# Side-chain changes in a nanobody against a DUF2188 domain

A small protein that mixes charged and hydrophobic residues poses a problem of balance. A binder must cover nonpolar surface closely while replacing the hydrogen bonds to water that buried polar groups give up. Here the target is a DUF2188 domain-containing protein from Gammaproteobacteria, and the binder is a 123-residue nanobody. All structures and binding effects described here are computed, and none has been measured.

Target sequence: MASESRRRYRYGLFLNPQKRDPVVASLEAAESEARKMSLANNGTPVAVWDSSDRTIKLFAGYEVFEPARH

Starting nanobody: QVQLVESGGGLAQAGGSLRLSCAASGRTVDDYFMAWFRQPPGKEREFVAAGLWAFGMKYYADSVKGRFTISRDNAKNTVYLQMNSLKPEDTAVYYCAATTRGRIFLADSYDYWGQGTQVTVSS

Numbering is sequential along each chain, and residues belong to the nanobody unless assigned to the target. Each variant is built on the best design so far and compared with it. The starting design has no reliably modelled binding mode.

## Y32R/R101L

Y32R/R101L is inferior to the starting design by the score. It places a positive charge in CDR1 and removes one from CDR3, but neither design docks convincingly, so contacts cannot explain the difference.

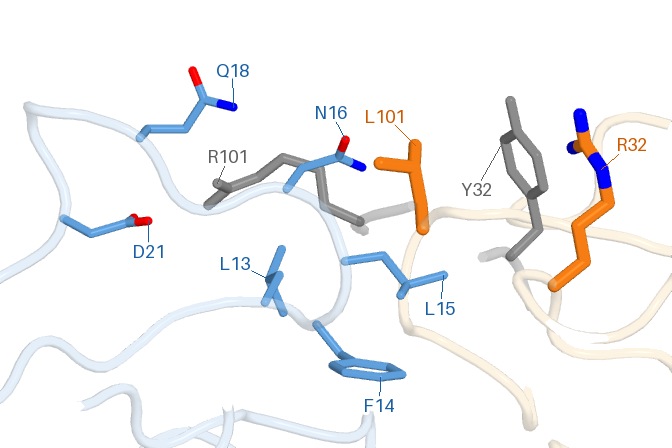
R101L and Y32R near target L13, F14 and L15, with old side chains gray, new ones orange and target residues blue. In every panel, a dashed line is a polar contact in that particular model; only those that persist from model to model count as bonds in the text.

## F55E/G102R

F55E/G102R is predicted to be deleterious. An acid replaces an aromatic ring in CDR2, and a long cation replaces glycine in CDR3. The binding mode remains undefined, and the starting design is kept.

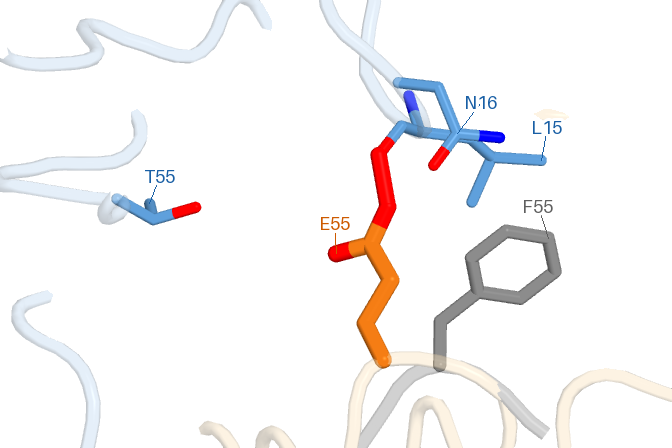
F55E near target L15, N16 and T55, with the old binder laid onto the new pose.

## G56N/G102T

G56N/G102T is expected to be a much stronger binder, and both changes are carried forward. A defined complex now appears. In CDR3, T102 pairs its backbone with that of target L13, hydrogen-bonds to the backbones of target L13 and P45, and packs against target L13, F14 and P45. Threonine plausibly suits this spot because its hydroxyl can satisfy backbone groups while its methyl meets nonpolar neighbors. N56 in CDR2 only grazes target F65 and A68, although its contribution cannot be separated from that of T102.

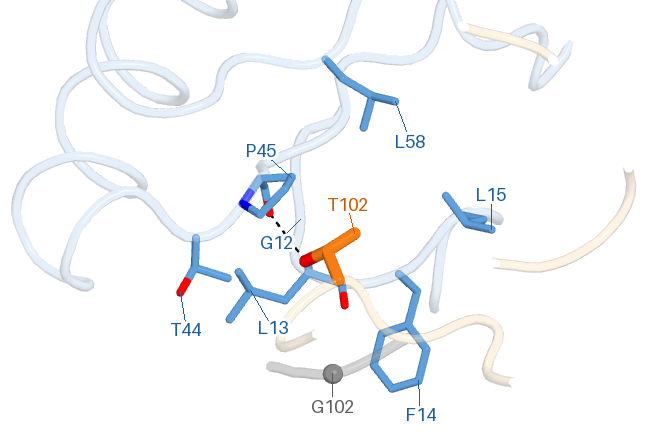
G102T among target L13, F14, T44 and P45, with the old binder laid onto the new pose.

## T100V/T102I

T100V/T102I is predicted to destabilize the complex greatly. Both CDR3 threonines lose their hydroxyls, and the nanobody docks differently. T100 had paired with the backbone of target L15, whereas V100 pairs with target T55 and lies against target R54, P67 and A68. I102 leaves the target L13 site for target P17, W49 and D53. The shift suggests that at least one hydroxyl helps specify the earlier arrangement.

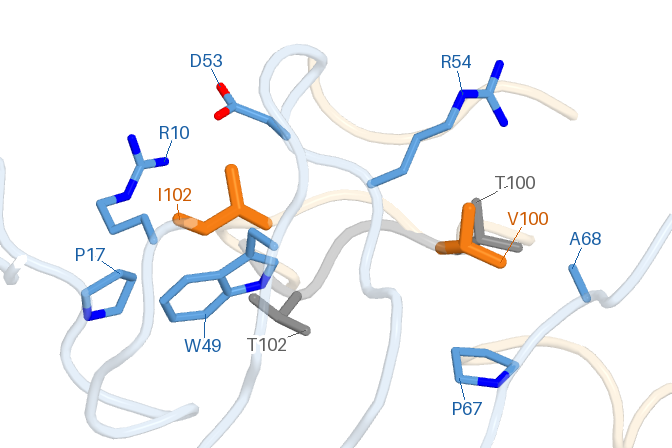
T102I and T100V near target P17, W49, D53, R54, P67 and A68, with the old binder laid onto the new pose.

## F55W/T100I

With F55W/T100I, affinity is expected to fall sharply. F55 had rested against target T55, L58, F65, E66 and P67, and T100 had paired with target L15, but the variant has no dependable pose. The larger indole may fit poorly, or isoleucine may disturb CDR3.

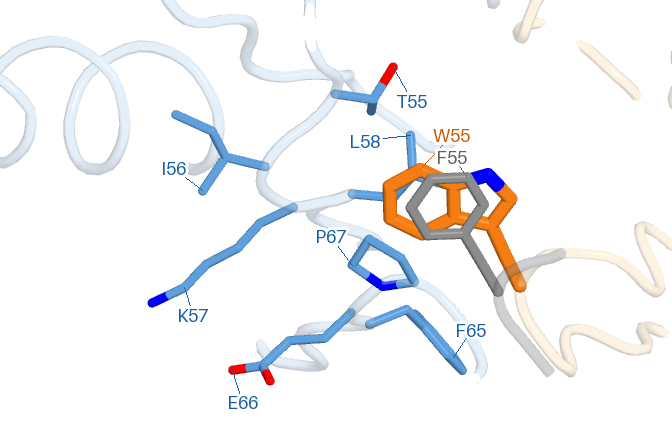
F55W beside target T55, L58, F65, E66 and P67.

## F55M/Y59W

F55M/Y59W is far inferior by the score, and docking again becomes uncertain. Methionine keeps position 55 hydrophobic but lacks the flat, rigid face of a ring. Tryptophan adds bulk in CDR2 where Y59 only skimmed target P45, A60 and F65. Either change could be responsible.

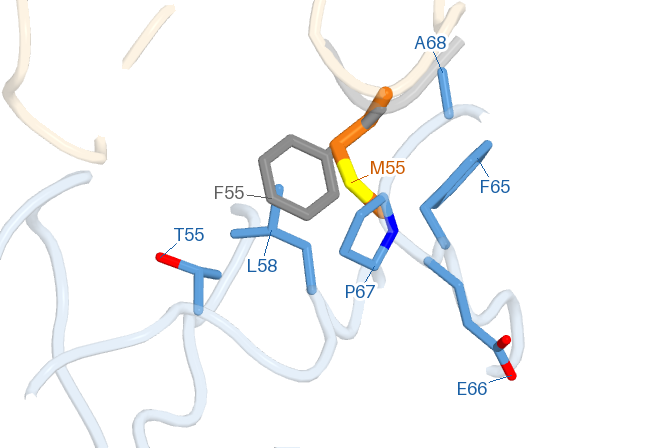
F55M near target L58, F65 and P67, with the variant laid onto the earlier design's pose.

## Y32M/R101S

Y32M/R101S is expected to be a weaker binder. M32 brushes target L15 as tyrosine did, and S101 still meets target F14, though serine has much less surface to offer than arginine. Elsewhere, Y59 settles against target P45 and R103 loses a hydrogen bond to target N41. These modest differences identify no single cause.

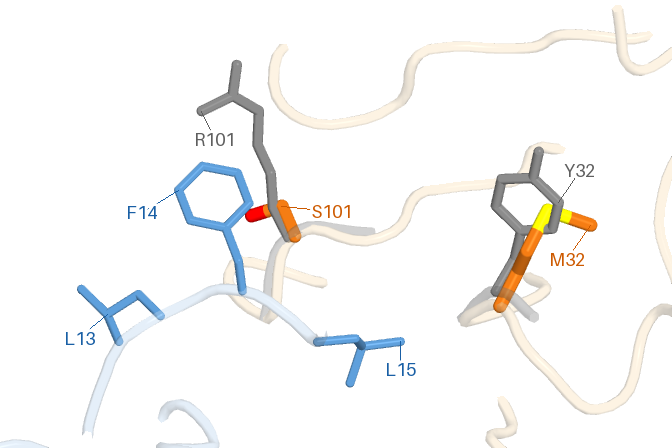
R101S and Y32M beside target L13, F14 and L15.

## Y32G/L52G

Y32G/L52G is predicted to be strongly deleterious. L52 in CDR2 had packed against target L15, which Y32 touched lightly. With both side chains removed, no trustworthy pose remains, perhaps because the target leucine loses part of its cover and the loops become more flexible.

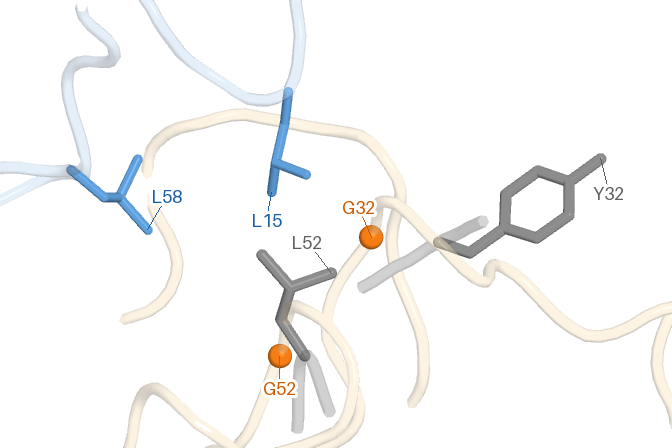
L52G and Y32G near target L15 and L58.

## F33L/M57L

A large predicted destabilization follows F33L/M57L, and the binding mode is lost. F33 in CDR1 had covered target L15, while M57 in CDR2 lay against target P45, L58 and F65. Leucine is smaller than the first and more branched than the second, so shape appears to matter beyond hydrophobicity.

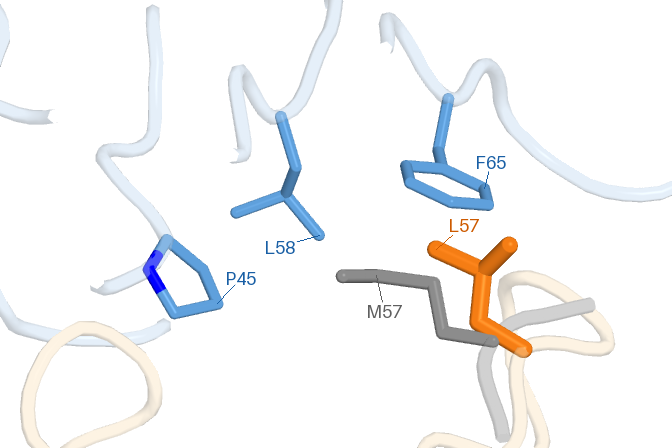
M57L near target P45, L58 and F65, with the variant laid onto the earlier design's pose.

## W53I/A54V

W53I/A54V is expected to reduce affinity greatly. In CDR2, W53 had only a glancing contact with target A68, but A54 formed a backbone hydrogen bond with it. The variant cannot be placed reliably, and two adjacent β-branched residues may distort the loop that presents this bond.

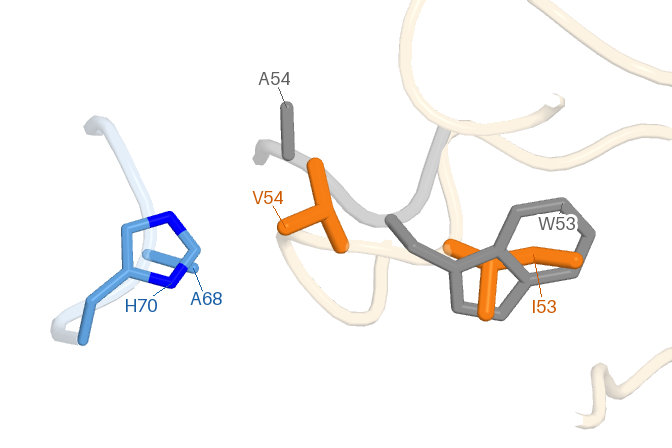
A54V and W53I near target A68 and H70, with the variant laid onto the earlier design's pose.

## F55S/M57V

F55S/M57V is predicted to be a much weaker binder. F55 and M57 had jointly covered target L58 and F65. Serine and valine are probably too short to do so, which is consistent with the absence of a settled pose.

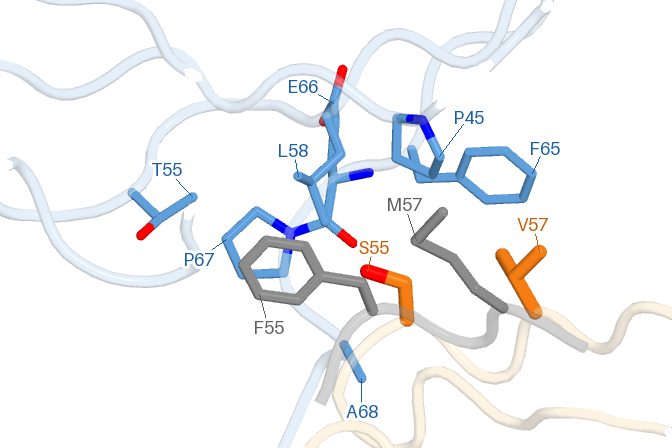
F55S and M57V near target P45, L58, F65 and P67, with the variant laid onto the earlier design's pose.

## F105G/S109D

F105G/S109D is predicted to stabilize the complex greatly, and both changes join G56N/G102T in the best design so far. Neither CDR3 position makes steady contact with the target before or after, so contacts do not explain the gain. Glycine and aspartate might instead help the loop adopt its bound shape. The hydrogen bond from R103 to target N41 disappears, which suggests that it is dispensable.

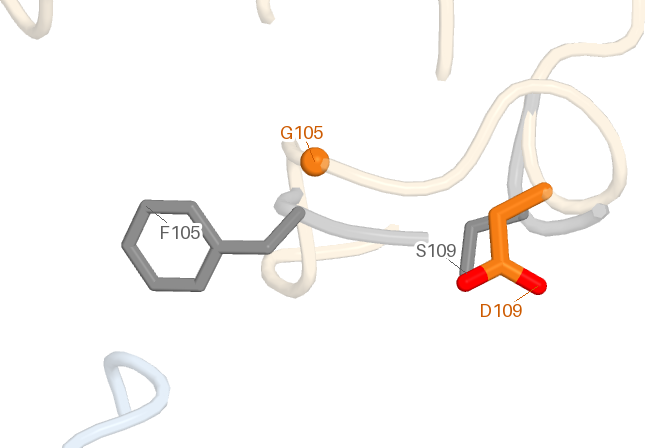
F105G and S109D, with no target residue close enough to be drawn.

## T100I/R101F

By the score, T100I/R101F is markedly inferior. I100 keeps the backbone pairing with target L15 and adds packing against target F14, while F101 extends the contact of R101 from target F14 to L13 as well. The added contacts do not account for the loss, and they show that more hydrophobic packing need not improve the prediction.

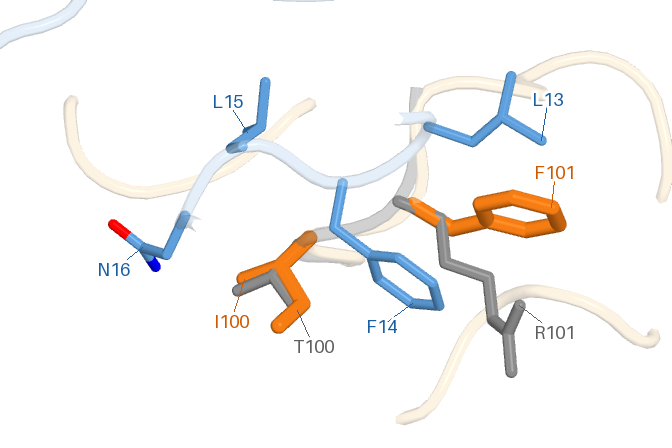
T100I and R101F beside target L13, F14, L15 and N16.

## F33L/A54G

F33L/A54G is predicted to be highly deleterious. L33 scarcely reaches target L15, against which phenylalanine had packed. G54 retains the backbone bond to target A68 but may loosen CDR2, where M57 loses contact with target L58. New packing between T102 and target L15 apparently does not compensate.

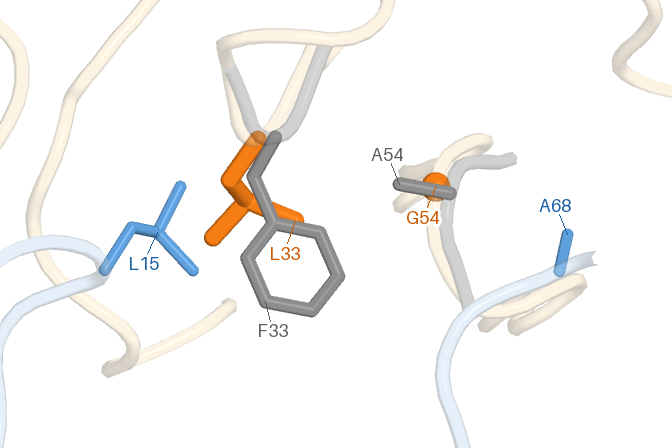
A54G and F33L with target A68 and L15.

## L52I/R101K

Although chemically conservative, L52I/R101K is expected to weaken binding greatly. L52 had packed against target L15 and R101 against target F14, and the pose now becomes uncertain. Isoleucine branches closer to the backbone, and lysine lacks the flat guanidinium group, so either may fit less well.

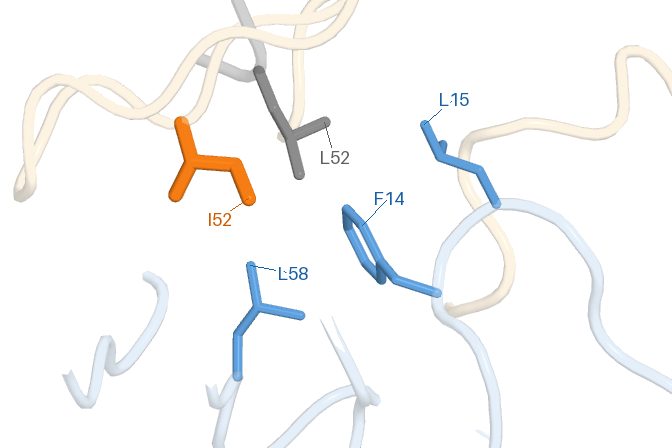
L52I near target F14, L15 and L58.

## N56D/R101S

N56D/R101S is predicted to destabilize the complex. D56 remains peripheral, grazing target H70 in addition to target F65 and A68, and S101 keeps contact with target F14. Both variants containing R101S fare worse, which hints that the longer arginine is useful, but neither isolates it.

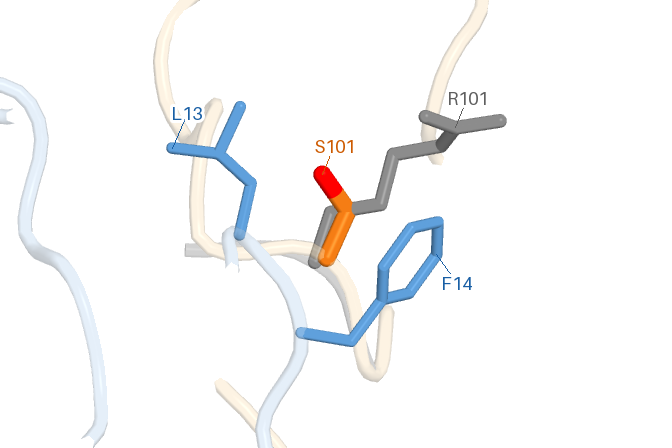
R101S beside target L13 and F14.

## D31E/F55S

D31E/F55S is expected to be a far weaker binder and yields no credible pose. D31 in CDR1 had minimal contact with target L15, whereas F55 had a broad footprint around target L58, F65 and P67. Loss of the ring is the likelier cause, in keeping with the other replacements of F55.

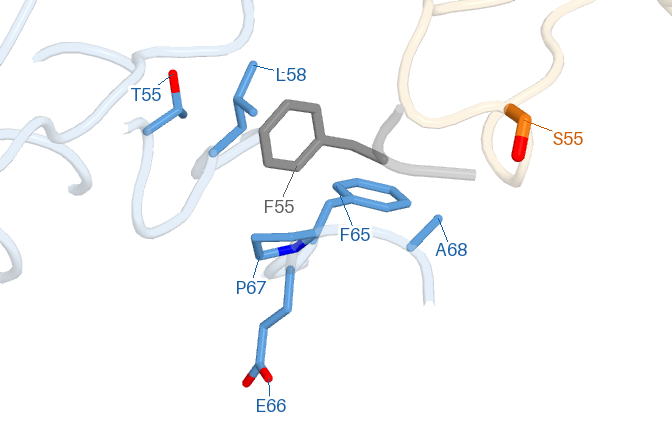
F55S near target L58, F65 and P67, with the variant laid onto the earlier design's pose.

## Y32R/Y59F

Y32R/Y59F is predicted to reduce affinity substantially. R32 stays marginal to target L15. F59, lacking the tyrosine hydroxyl, packs against target P45 and A60 where Y59 only skimmed them, and T102 gains contact with target L15. The contacts leave this loss unexplained.

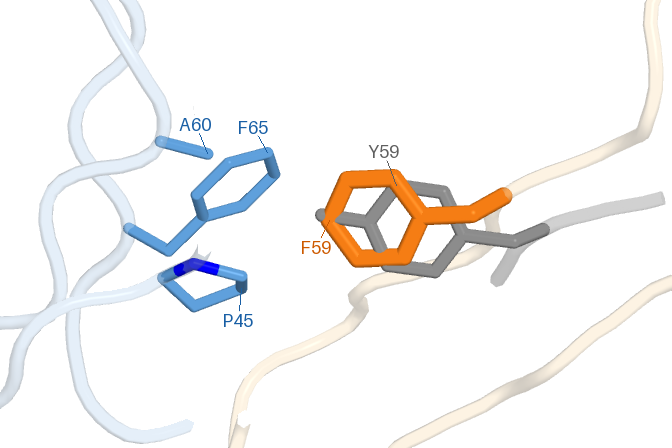
Y59F beside target P45, A60 and F65.

## D31G/Y59N

D31G/Y59N is considerably inferior by the score. G31 keeps a faint contact with target L15, but N59 gives up the light contacts with target P45, A60 and F65. These seem small for so large an effect, and the replaced residues may also support their own loops.

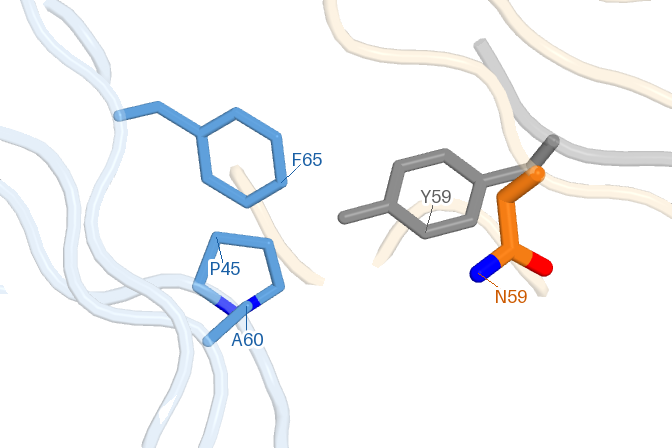
Y59N near target P45, A60 and F65.

## The best design and what the target favors

The best design overall carries G56N/G102T/F105G/S109D. It is far superior to the start by the score, and its interface is confidently modelled.

Final nanobody: QVQLVESGGGLAQAGGSLRLSCAASGRTVDDYFMAWFRQPPGKEREFVAAGLWAFNMKYYADSVKGRFTISRDNAKNTVYLQMNSLKPEDTAVYYCAATTRTRIGLADDYDYWGQGTQVTVSS

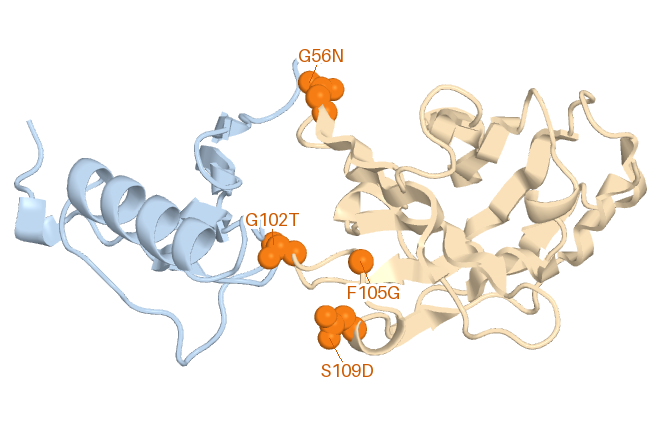
The whole complex, with the target pale blue, the binder pale orange and the changed side chains as orange spheres.

The predictions favor a binder that combines backbone hydrogen bonds with closely fitted nonpolar packing. Along target L13 to L15, T100 and T102 pair with the backbone, R101 lies against target F14, and the aromatic F33 and aliphatic L52 cover target L15. Position 102 appears to suit a small side chain that can both hydrogen-bond and pack. Around target L58 and F65, the preference is for a phenyl ring at position 55 and a long, unbranched methionine at 57, with a small alanine at 54 pairing with target A68. Away from the interface, G105 and D109 are favored together.

The predictions disfavor making the two threonines purely hydrophobic, replacing R101, and shrinking or reshaping the nonpolar anchors, even conservatively. Every variant that alters the lightly contacting Y32 or Y59 also fares worse. Because all changes come in pairs, these preferences for individual positions remain inferences.